Designing a minibinder against a ComEA family DNA-binding protein from Candidatus Cyanaurora vandensis

Target sequence: QHKKHVTIHHKHRRPALGDAPTVRSAPLKPDAPKTVKSSTVVVDLNRATATELQQVKGIGKATADKIMAGRPYTAPTELVTKKVMSQKQFDKYKAQFTVTQ

Starting minibinder: PSAEEILVDILTRIRREGSAGPEESEDDIDIRNNADNAIVSAREGLAGNPAAYNRALDHLDDLEEAAKRRRYLRRLVRRARRILREAGEALASQ

Folding the sequences together gives this model.
């Protein structure tokens, strides 16, 4: 049993049916890998804008304003000691906070 | 009173009841932050910002989770969500 179906059909389409892997890695294709973890954004507590801070899920405008009001920070855990957020909320999102000196 | 005013009054009550005073427990901090975030987003959303409207809904979800062991507060959150949705639908129908 030989396989000849690659040359069989066709209407006027271009390109012809030739299982050529023409897949180009475009961000809009089904294999757009880099946007899959938008929830992993990392924000600098001393430098981020209020808008950038709000990219962290659970941080809204009011919380972002509290973060900015408590600057400067020497460590992300100061969010808890300054009562900007609860320890539970901090633990939930702490991977998304950094302090650059 | 407008829908925004009623909504803010409800969220302010949730904030006040959740805080219980000047010293805040961990749950009180979460309730206060989510209520404050919801107030700001709801005002912007009802002023015509669809992204803020959706963020307000998200903050209400977080607020309901934070208040899940406080039946009265959970009922107030659900009422606030209903008011927000009805007001948003009224704006979309204009």
């Amino acid at each position: 049993q030989h396989k000849k179906h690659v040359t069989i059909h066709h209407k006027h389409r271009r390109p012809a049916l030739g299982d050529a892997p023409t897949v180009r890695s475009a961000p809009l294709k089904p294999d757009a890998p880099k946007t899959v973890k938008s929830s992993t954004v990392v924000v600098d507590l001393n430098r981020a804008t209020a808008t950038e801070l709000q990219q962290v899920k659970g941080i809204g405008k009011a919380t972002a304003d509290k973060i900015m009001a408590g600057r400067p920070y020497t460590a992300p855990t100061e969010l808890v000691t300054k009562k900007v957020m609860s320890q539970k909320q901090f633990d939930k999102y702490k991977a998304q906070f950094t302090v650059t000196q | 009173p407008s829908a925004e005013e009623i909504l803010v009054d409800i969220l302010t009550r949730i904030r006040r009841e959740g805080s219980a005073g000047p010293e805040e427990s961990e749950d009180d901090i979460d309730i206060r932050n989510n209520a404050d975030n919801a107030i700001v987003s709801a005002r912007e959303g009802l002023a015509g910002n669809p992204a803020a409207y959706n963020r307000a809904l998200d903050h209400l979800d977080d607020l309901e989770e934070a208040a899940k062991r406080r039946r009265y507060l959970r009922r107030l959150v659900r009422r606030a969500r209903r008011i927000l949705r009805e007001a948003g639908e009224a704006l979309a129908s204009q």

All structures and outcomes here were predicted by a model, and none was tested in an experiment.

1. Think of N to V at position 34, paired with N to Q at position 37, as a predicted downgrade to binding. In the binder's second helix, N37 had hydrogen-bonded to the backbone of target A62 and T63 and to the T63 side chain. The longer glutamine lay against target G58 and bonded to the I59 backbone instead, in a shifted pose, while V34 made no lasting contact. Neither change could be blamed alone.

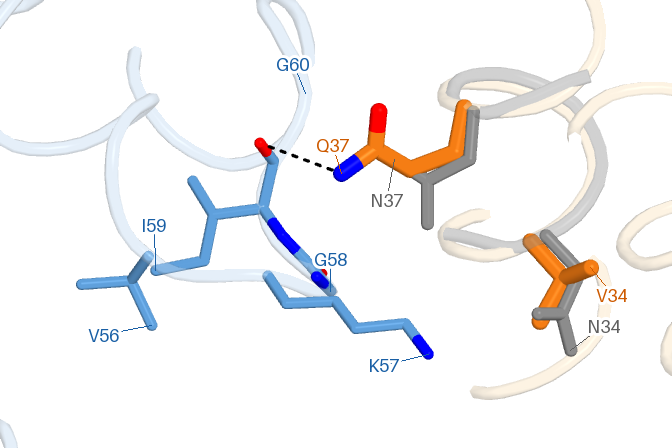
N to Q at 37 and N to V at 34 near target K57 to G60, with old side chains gray, new ones orange and target residues blue. Dashes in these pictures mark polar contacts in a single prediction; the description keeps to bonds found in a majority of the models.

2. Our model estimated that E to S at position 24, with Q to N at position 94, boosted binding. Neither loop position held the target before or after, so local contacts did not explain it. The pose shifted: binder D30 gained a hydrogen bond to the target's S86 backbone, binder D62 gained one to Y93, and binder R32 no longer sat near the like charge of K66. This design became the incumbent.

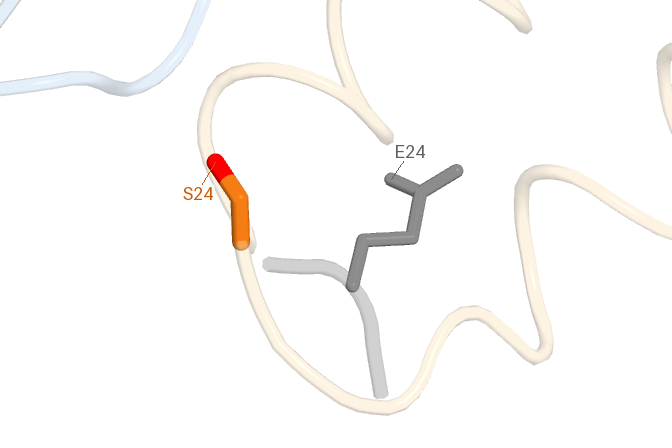
E to S at 24, with no target residue close enough to draw.

3. With N to R at position 34, predicted binding trailed the incumbent's by a wide margin. The asparagine had been hydrogen-bonded to target Q89, and with arginine the model could not place the binder reliably. A long, positive side chain was probably a poor match for this lysine-rich surface.

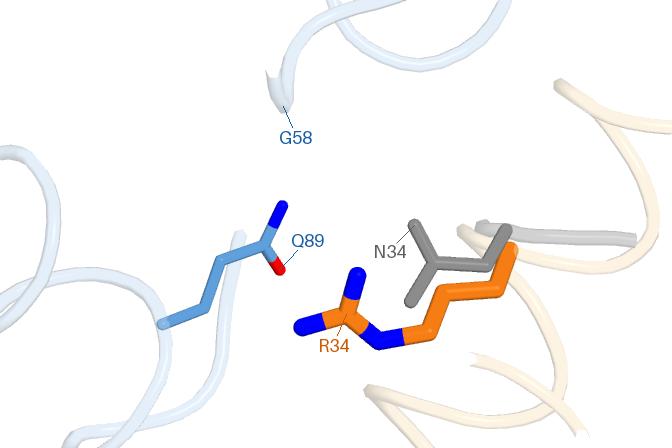
N to R at 34, with target G58 and Q89.

4. Think of E to A at position 26, plus D to S at position 62, as a large downgrade in modelled binding. Alanine only grazed target S86 and gave up a hydrogen bond to the Q87 backbone. In the binder's third helix, serine lost the aspartate's salt bridge to target K92 and hydrogen bond to Y93. The pose moved too, and the two changes' effects could not be separated.

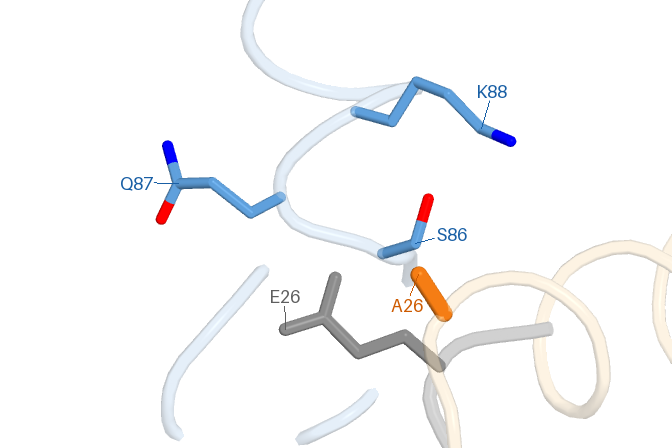
E to A at 26, with target S86, Q87 and K88.

5. Our model estimated that I to L at position 29 diminished binding. Isoleucine had rested on target K83 and M85; leucine lay on M85 and S86. The binder shifted, and its E26 and D30 lost their hydrogen bonds to the target backbone. Shape seemed to matter here as well as hydrophobicity.

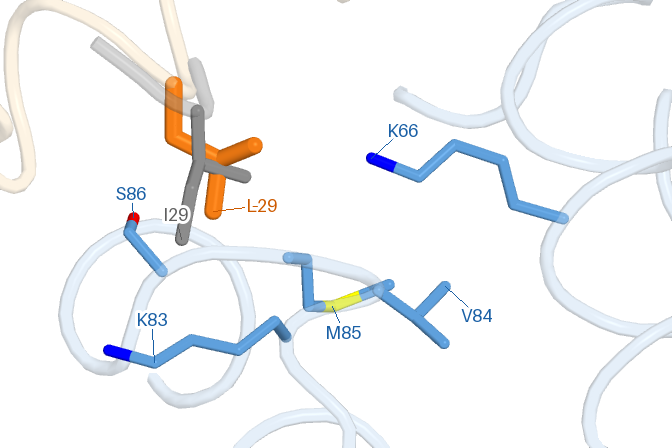
I to L at 29, with target K66 and K83 to S86.

6. For D to Q at position 30, computed binding fell far behind the incumbent's. The aspartate had hydrogen-bonded to both the backbone and the side chain of target S86, and the variant found no convincing docking arrangement. Glutamine, longer and neutral, presumably could not reproduce that close grip.

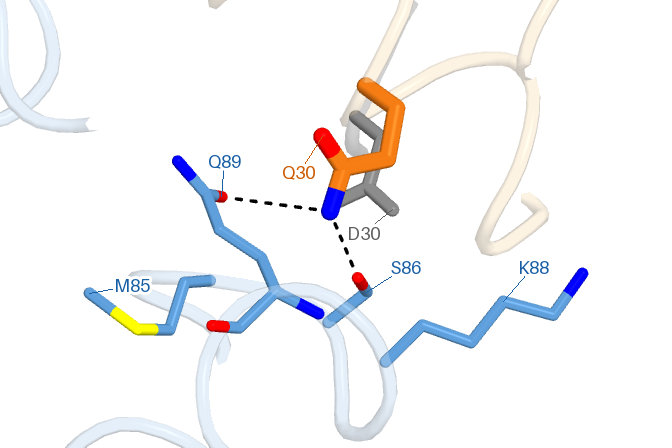
D to Q at 30, with target M85, S86, K88 and Q89.

7. Think of N to H at position 37 as a severe predicted downgrade. Asparagine had fitted against target G60 while bonding to A62 and T63. Histidine left the binder's placement uncertain, perhaps because its ring was too bulky to sit so near the backbone.

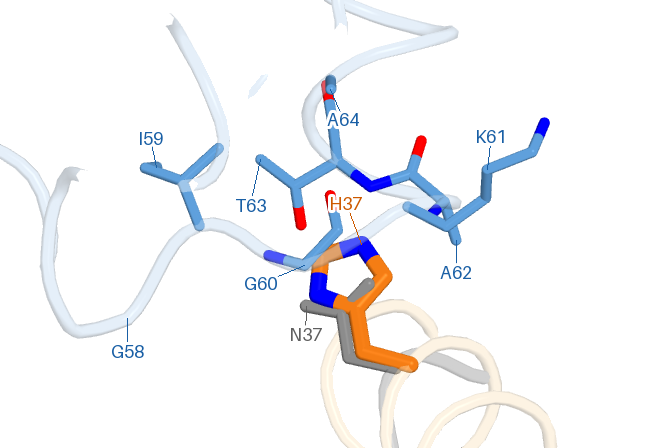
N to H at 37, overlaid on the earlier pose beside target G58 to A64.

8. The model estimated that I to Q at position 29 sharply diminished binding. Glutamine traded the packing against target K83 and M85 for a hydrogen bond to the K83 backbone, and binder E26, D30 and D36 all lost contacts. A polar bond was apparently no substitute for nonpolar packing.

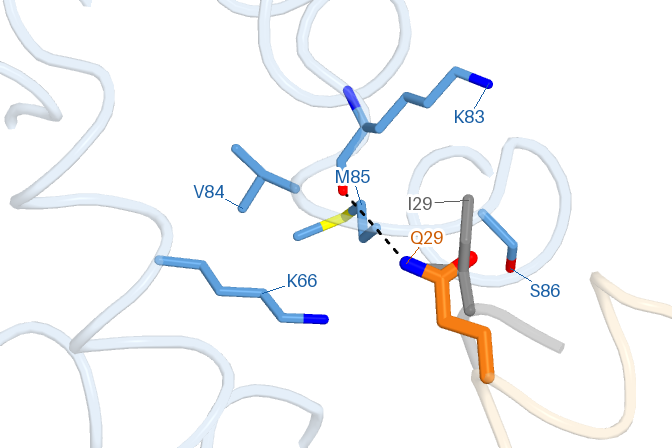
I to Q at 29, with target K66 and K83 to S86.

9. With I to L at position 29 and D to E at position 36, expected binding trailed the incumbent's. Glutamate leaned on target A62 just as aspartate had. Leucine again lay on M85 and S86, and binder D30 again lost its backbone bond. Since leucine alone had done much the same, it was the likelier cause.

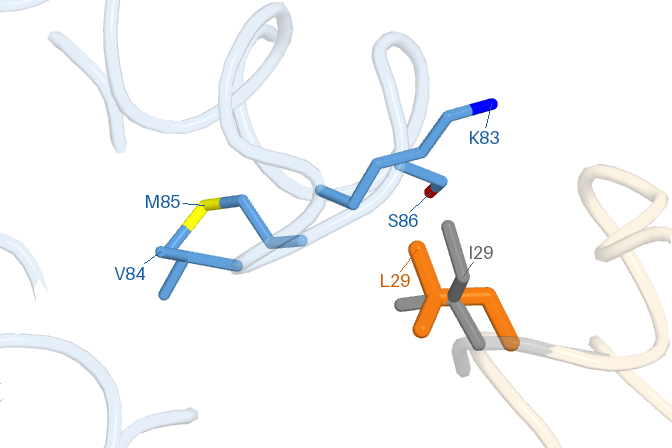
I to L at 29, with target K83 to S86.

10. Think of E to L at position 26 as a neutral change for predicted binding. Leucine still touched target S86 but lacked the hydrogen bond to the Q87 backbone, suggesting that this bond and the glutamate's charge were dispensable. The incumbent stayed.

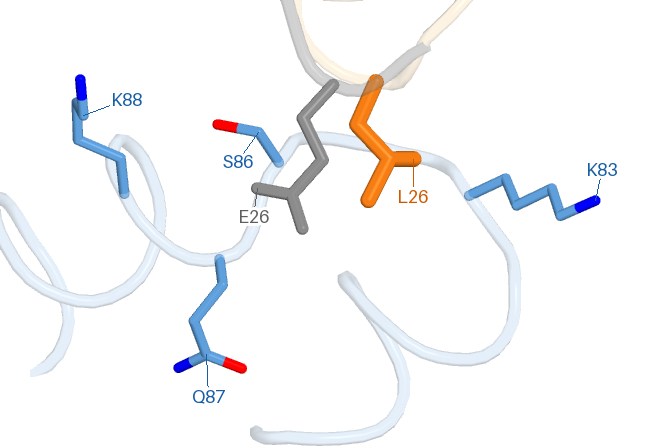
E to L at 26, with target K83, S86, Q87 and K88.

11. Our model estimated that I to Y at position 29 greatly weakened binding. Tyrosine hydrogen-bonded to the backbone of target K83 and V84, but the packing on K83 and M85 disappeared, as did binder D30's bond to the S86 backbone. The ring probably could not occupy the space that suited isoleucine.

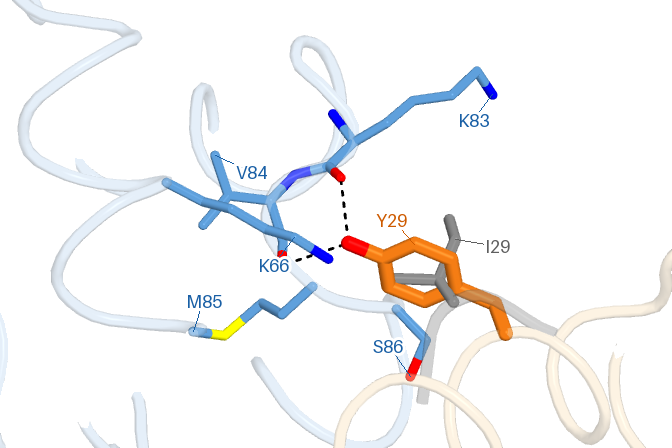
I to Y at 29, with target K66 and K83 to S86.

12. For N to M at position 37, modelled binding was far below the incumbent's. Methionine abandoned the hydrogen bonds to target A62 and T63 and settled against G58, I59 and Y93. In the altered pose, binder D30 lost its backbone bond to S86 and binder N33 bonded to Q89 instead of K66. The new packing did not appear to repay the lost polar anchor.

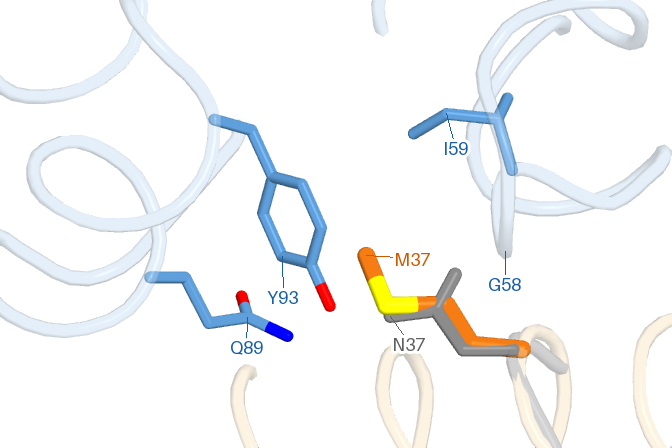
N to M at 37, with target G58, I59, Q89 and Y93.

13. Think of N to D at position 37 as a predicted upgrade to binding. Aspartate kept the bonds to target A62 and T63 and added one to the G60 backbone. A helix begins here, and exposed backbone NH groups at a helix's start generally welcome a carboxylate, a likely reason for the gain. As the pose adjusted, binder D36 formed a salt bridge with target K66, though binder D62 lost its bond to Y93. This design became the incumbent.

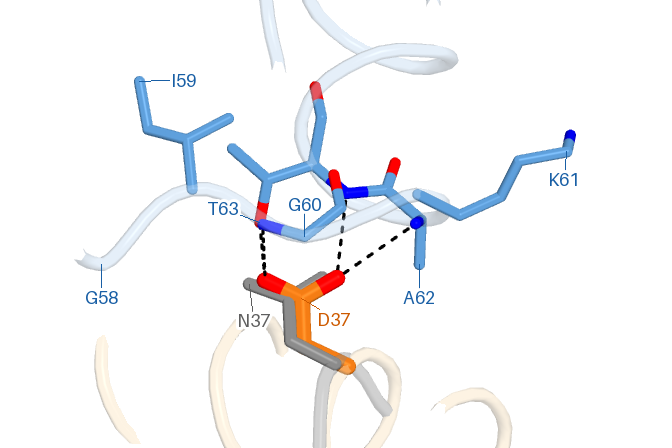
N to D at 37, with target G58 to T63.

14. Our model estimated that E to G at position 26 boosted binding. Glutamate had lain against target S86, which glycine hardly reached, so the benefit was probably indirect. Binder N33 now packed against target K66, binder D58 against K57, and binder D62 bonded to Q89, although the D36 salt bridge went. Glycine may have let the helix seat differently, and it was carried forward in the new incumbent.

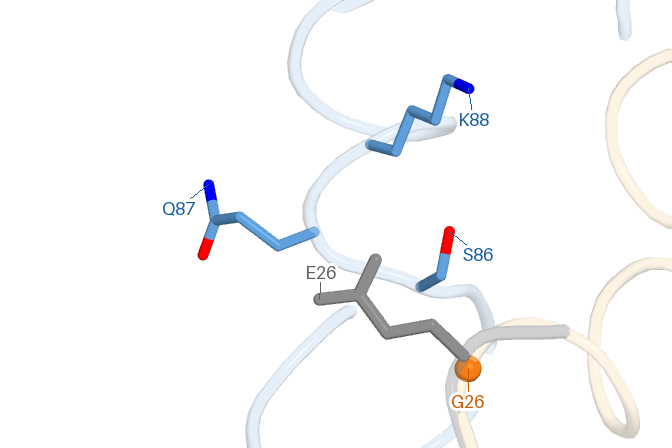
E to G at 26, with target S86, Q87 and K88.

15. With D to Y at position 37, predicted binding trailed the incumbent's badly. By then the aspartate was hydrogen-bonded along the target backbone from G60 through T63. Tyrosine gave no trustworthy pose, consistent with a site that needed a small acceptor.

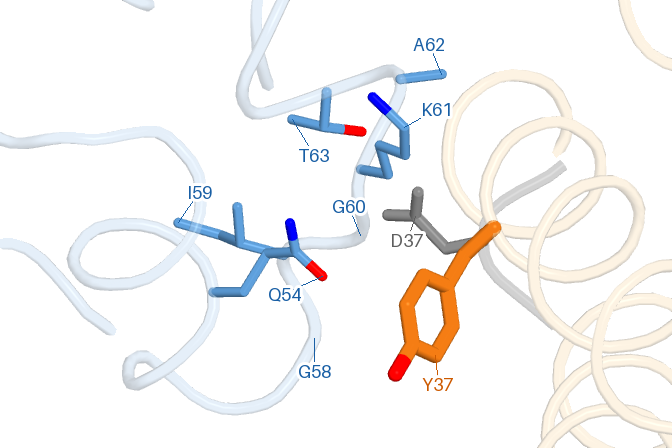
D to Y at 37, with target Q54 and G58 to T63.

16. Think of N to Y at position 33, together with N to M at position 34, as a major downgrade in computed binding. Tyrosine still touched target K66 but lost the hydrogen bonds to it and to the V84 backbone. Methionine touched target Q89 without bonding to it. Binder D30 and D62 also lost bonds, so a polar network seemed to have unravelled, with each change's share unknown.

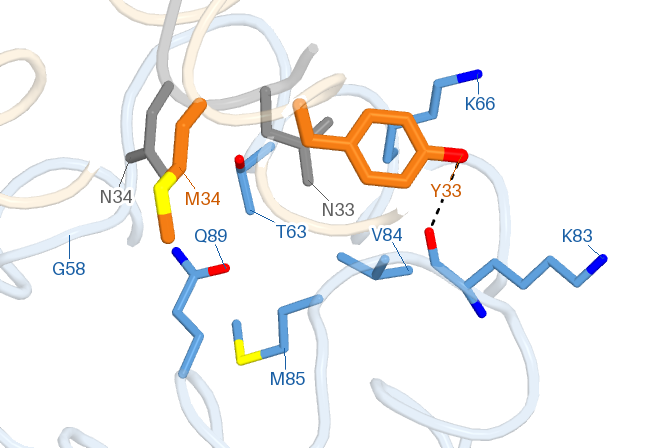
N to Y at 33 and N to M at 34, with target residues including K66, V84 and Q89.

17. The model estimated that D to T at position 62 strongly diminished binding. Aspartate had paired with target K92 and hydrogen-bonded to Q89 and Y93, whereas threonine merely brushed Q89. Binder D58 gained a salt bridge to target K57, but that apparently could not replace the carboxylate at 62.

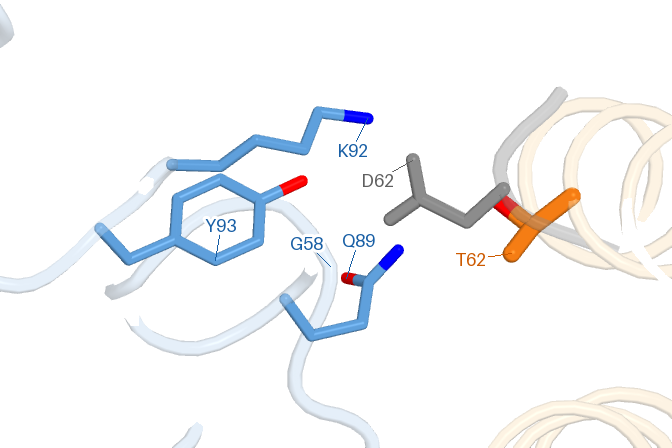
D to T at 62, with target G58, Q89, K92 and Y93.

18. For D to E at position 62, expected binding lagged far behind the incumbent's. Glutamate kept the salt bridge to target K92 but lost Q89 and Y93. Binder D27 and D30 picked up salt bridges to target K88, while D30 lost its S86 backbone bond. Charge alone therefore seemed insufficient without aspartate's shorter reach.

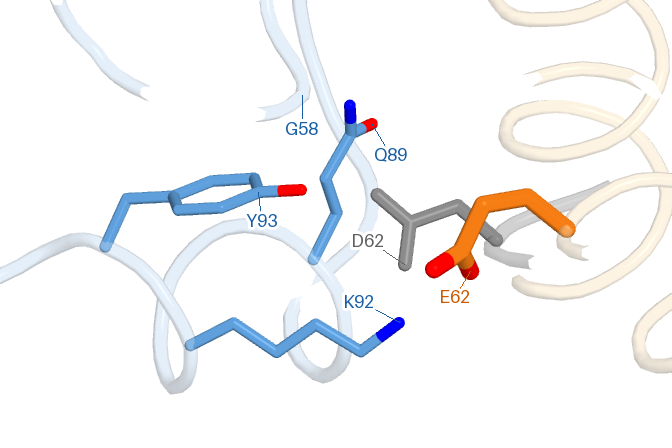
D to E at 62, with target G58, Q89, K92 and Y93.

19. Think of I to D at position 29 as a steep predicted downgrade. Aspartate made only glancing contact with target K66 and K83, the packing on M85 vanished, and binder N33 let go of K66. Even between lysines, this position appeared to need a nonpolar side chain.

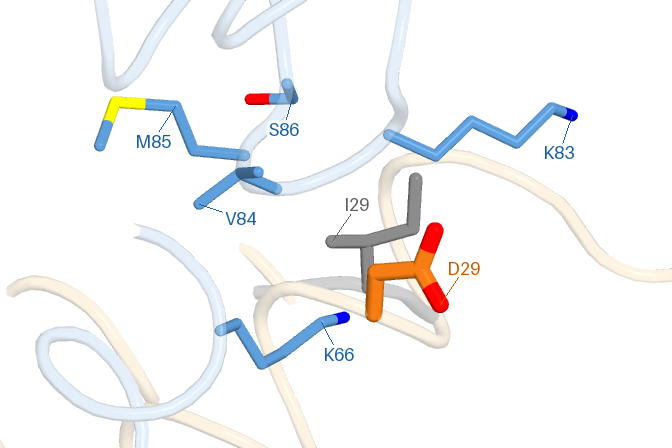
I to D at 29, with target K66 and K83 to S86.

The best design overall was design 14, which carried S24, G26, D37 and N94. It had a confidently modelled interface and was predicted to bind far better than the starting minibinder.

Final minibinder: PSAEEILVDILTRIRREGSAGPESSGDDIDIRNNADDAIVSAREGLAGNPAAYNRALDHLDDLEEAAKRRRYLRRLVRRARRILREAGEALASN

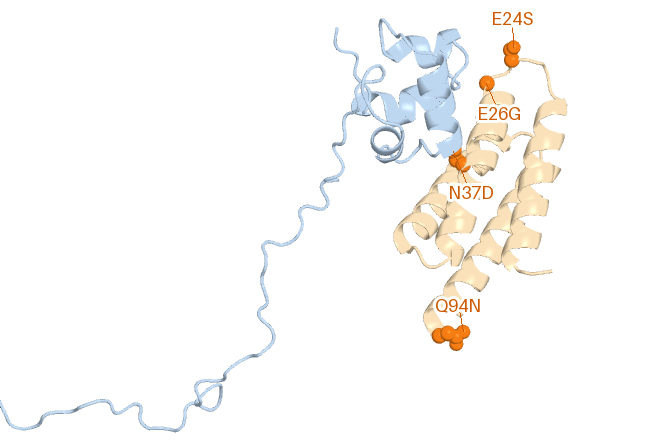
The final complex, with the target pale blue, the binder pale orange and side chains that differ from the start as orange spheres.

For this target, the predictions favored short, precisely placed acids on the binder: D37 at the target's G60 to T63 backbone, D30 at S86, and D62 among Q89, K92 and Y93. Between them, the best design kept small amides, N33 for target K66 and V84 and N34 for Q89. Position 29 called for isoleucine against target K83 and M85, with even leucine falling short. Position 26 needed no side chain and did best as glycine. Binder D36, V40, D58 and E65 added contacts to target A62, K61, K57 and K88 respectively, though none was changed alone. The predictions argued against longer or bulkier residues at the hydrogen-bonding positions, polar residues at 29, arginine at 34, and trading a well-fitted hydrogen bond network for extra packing or salt bridges.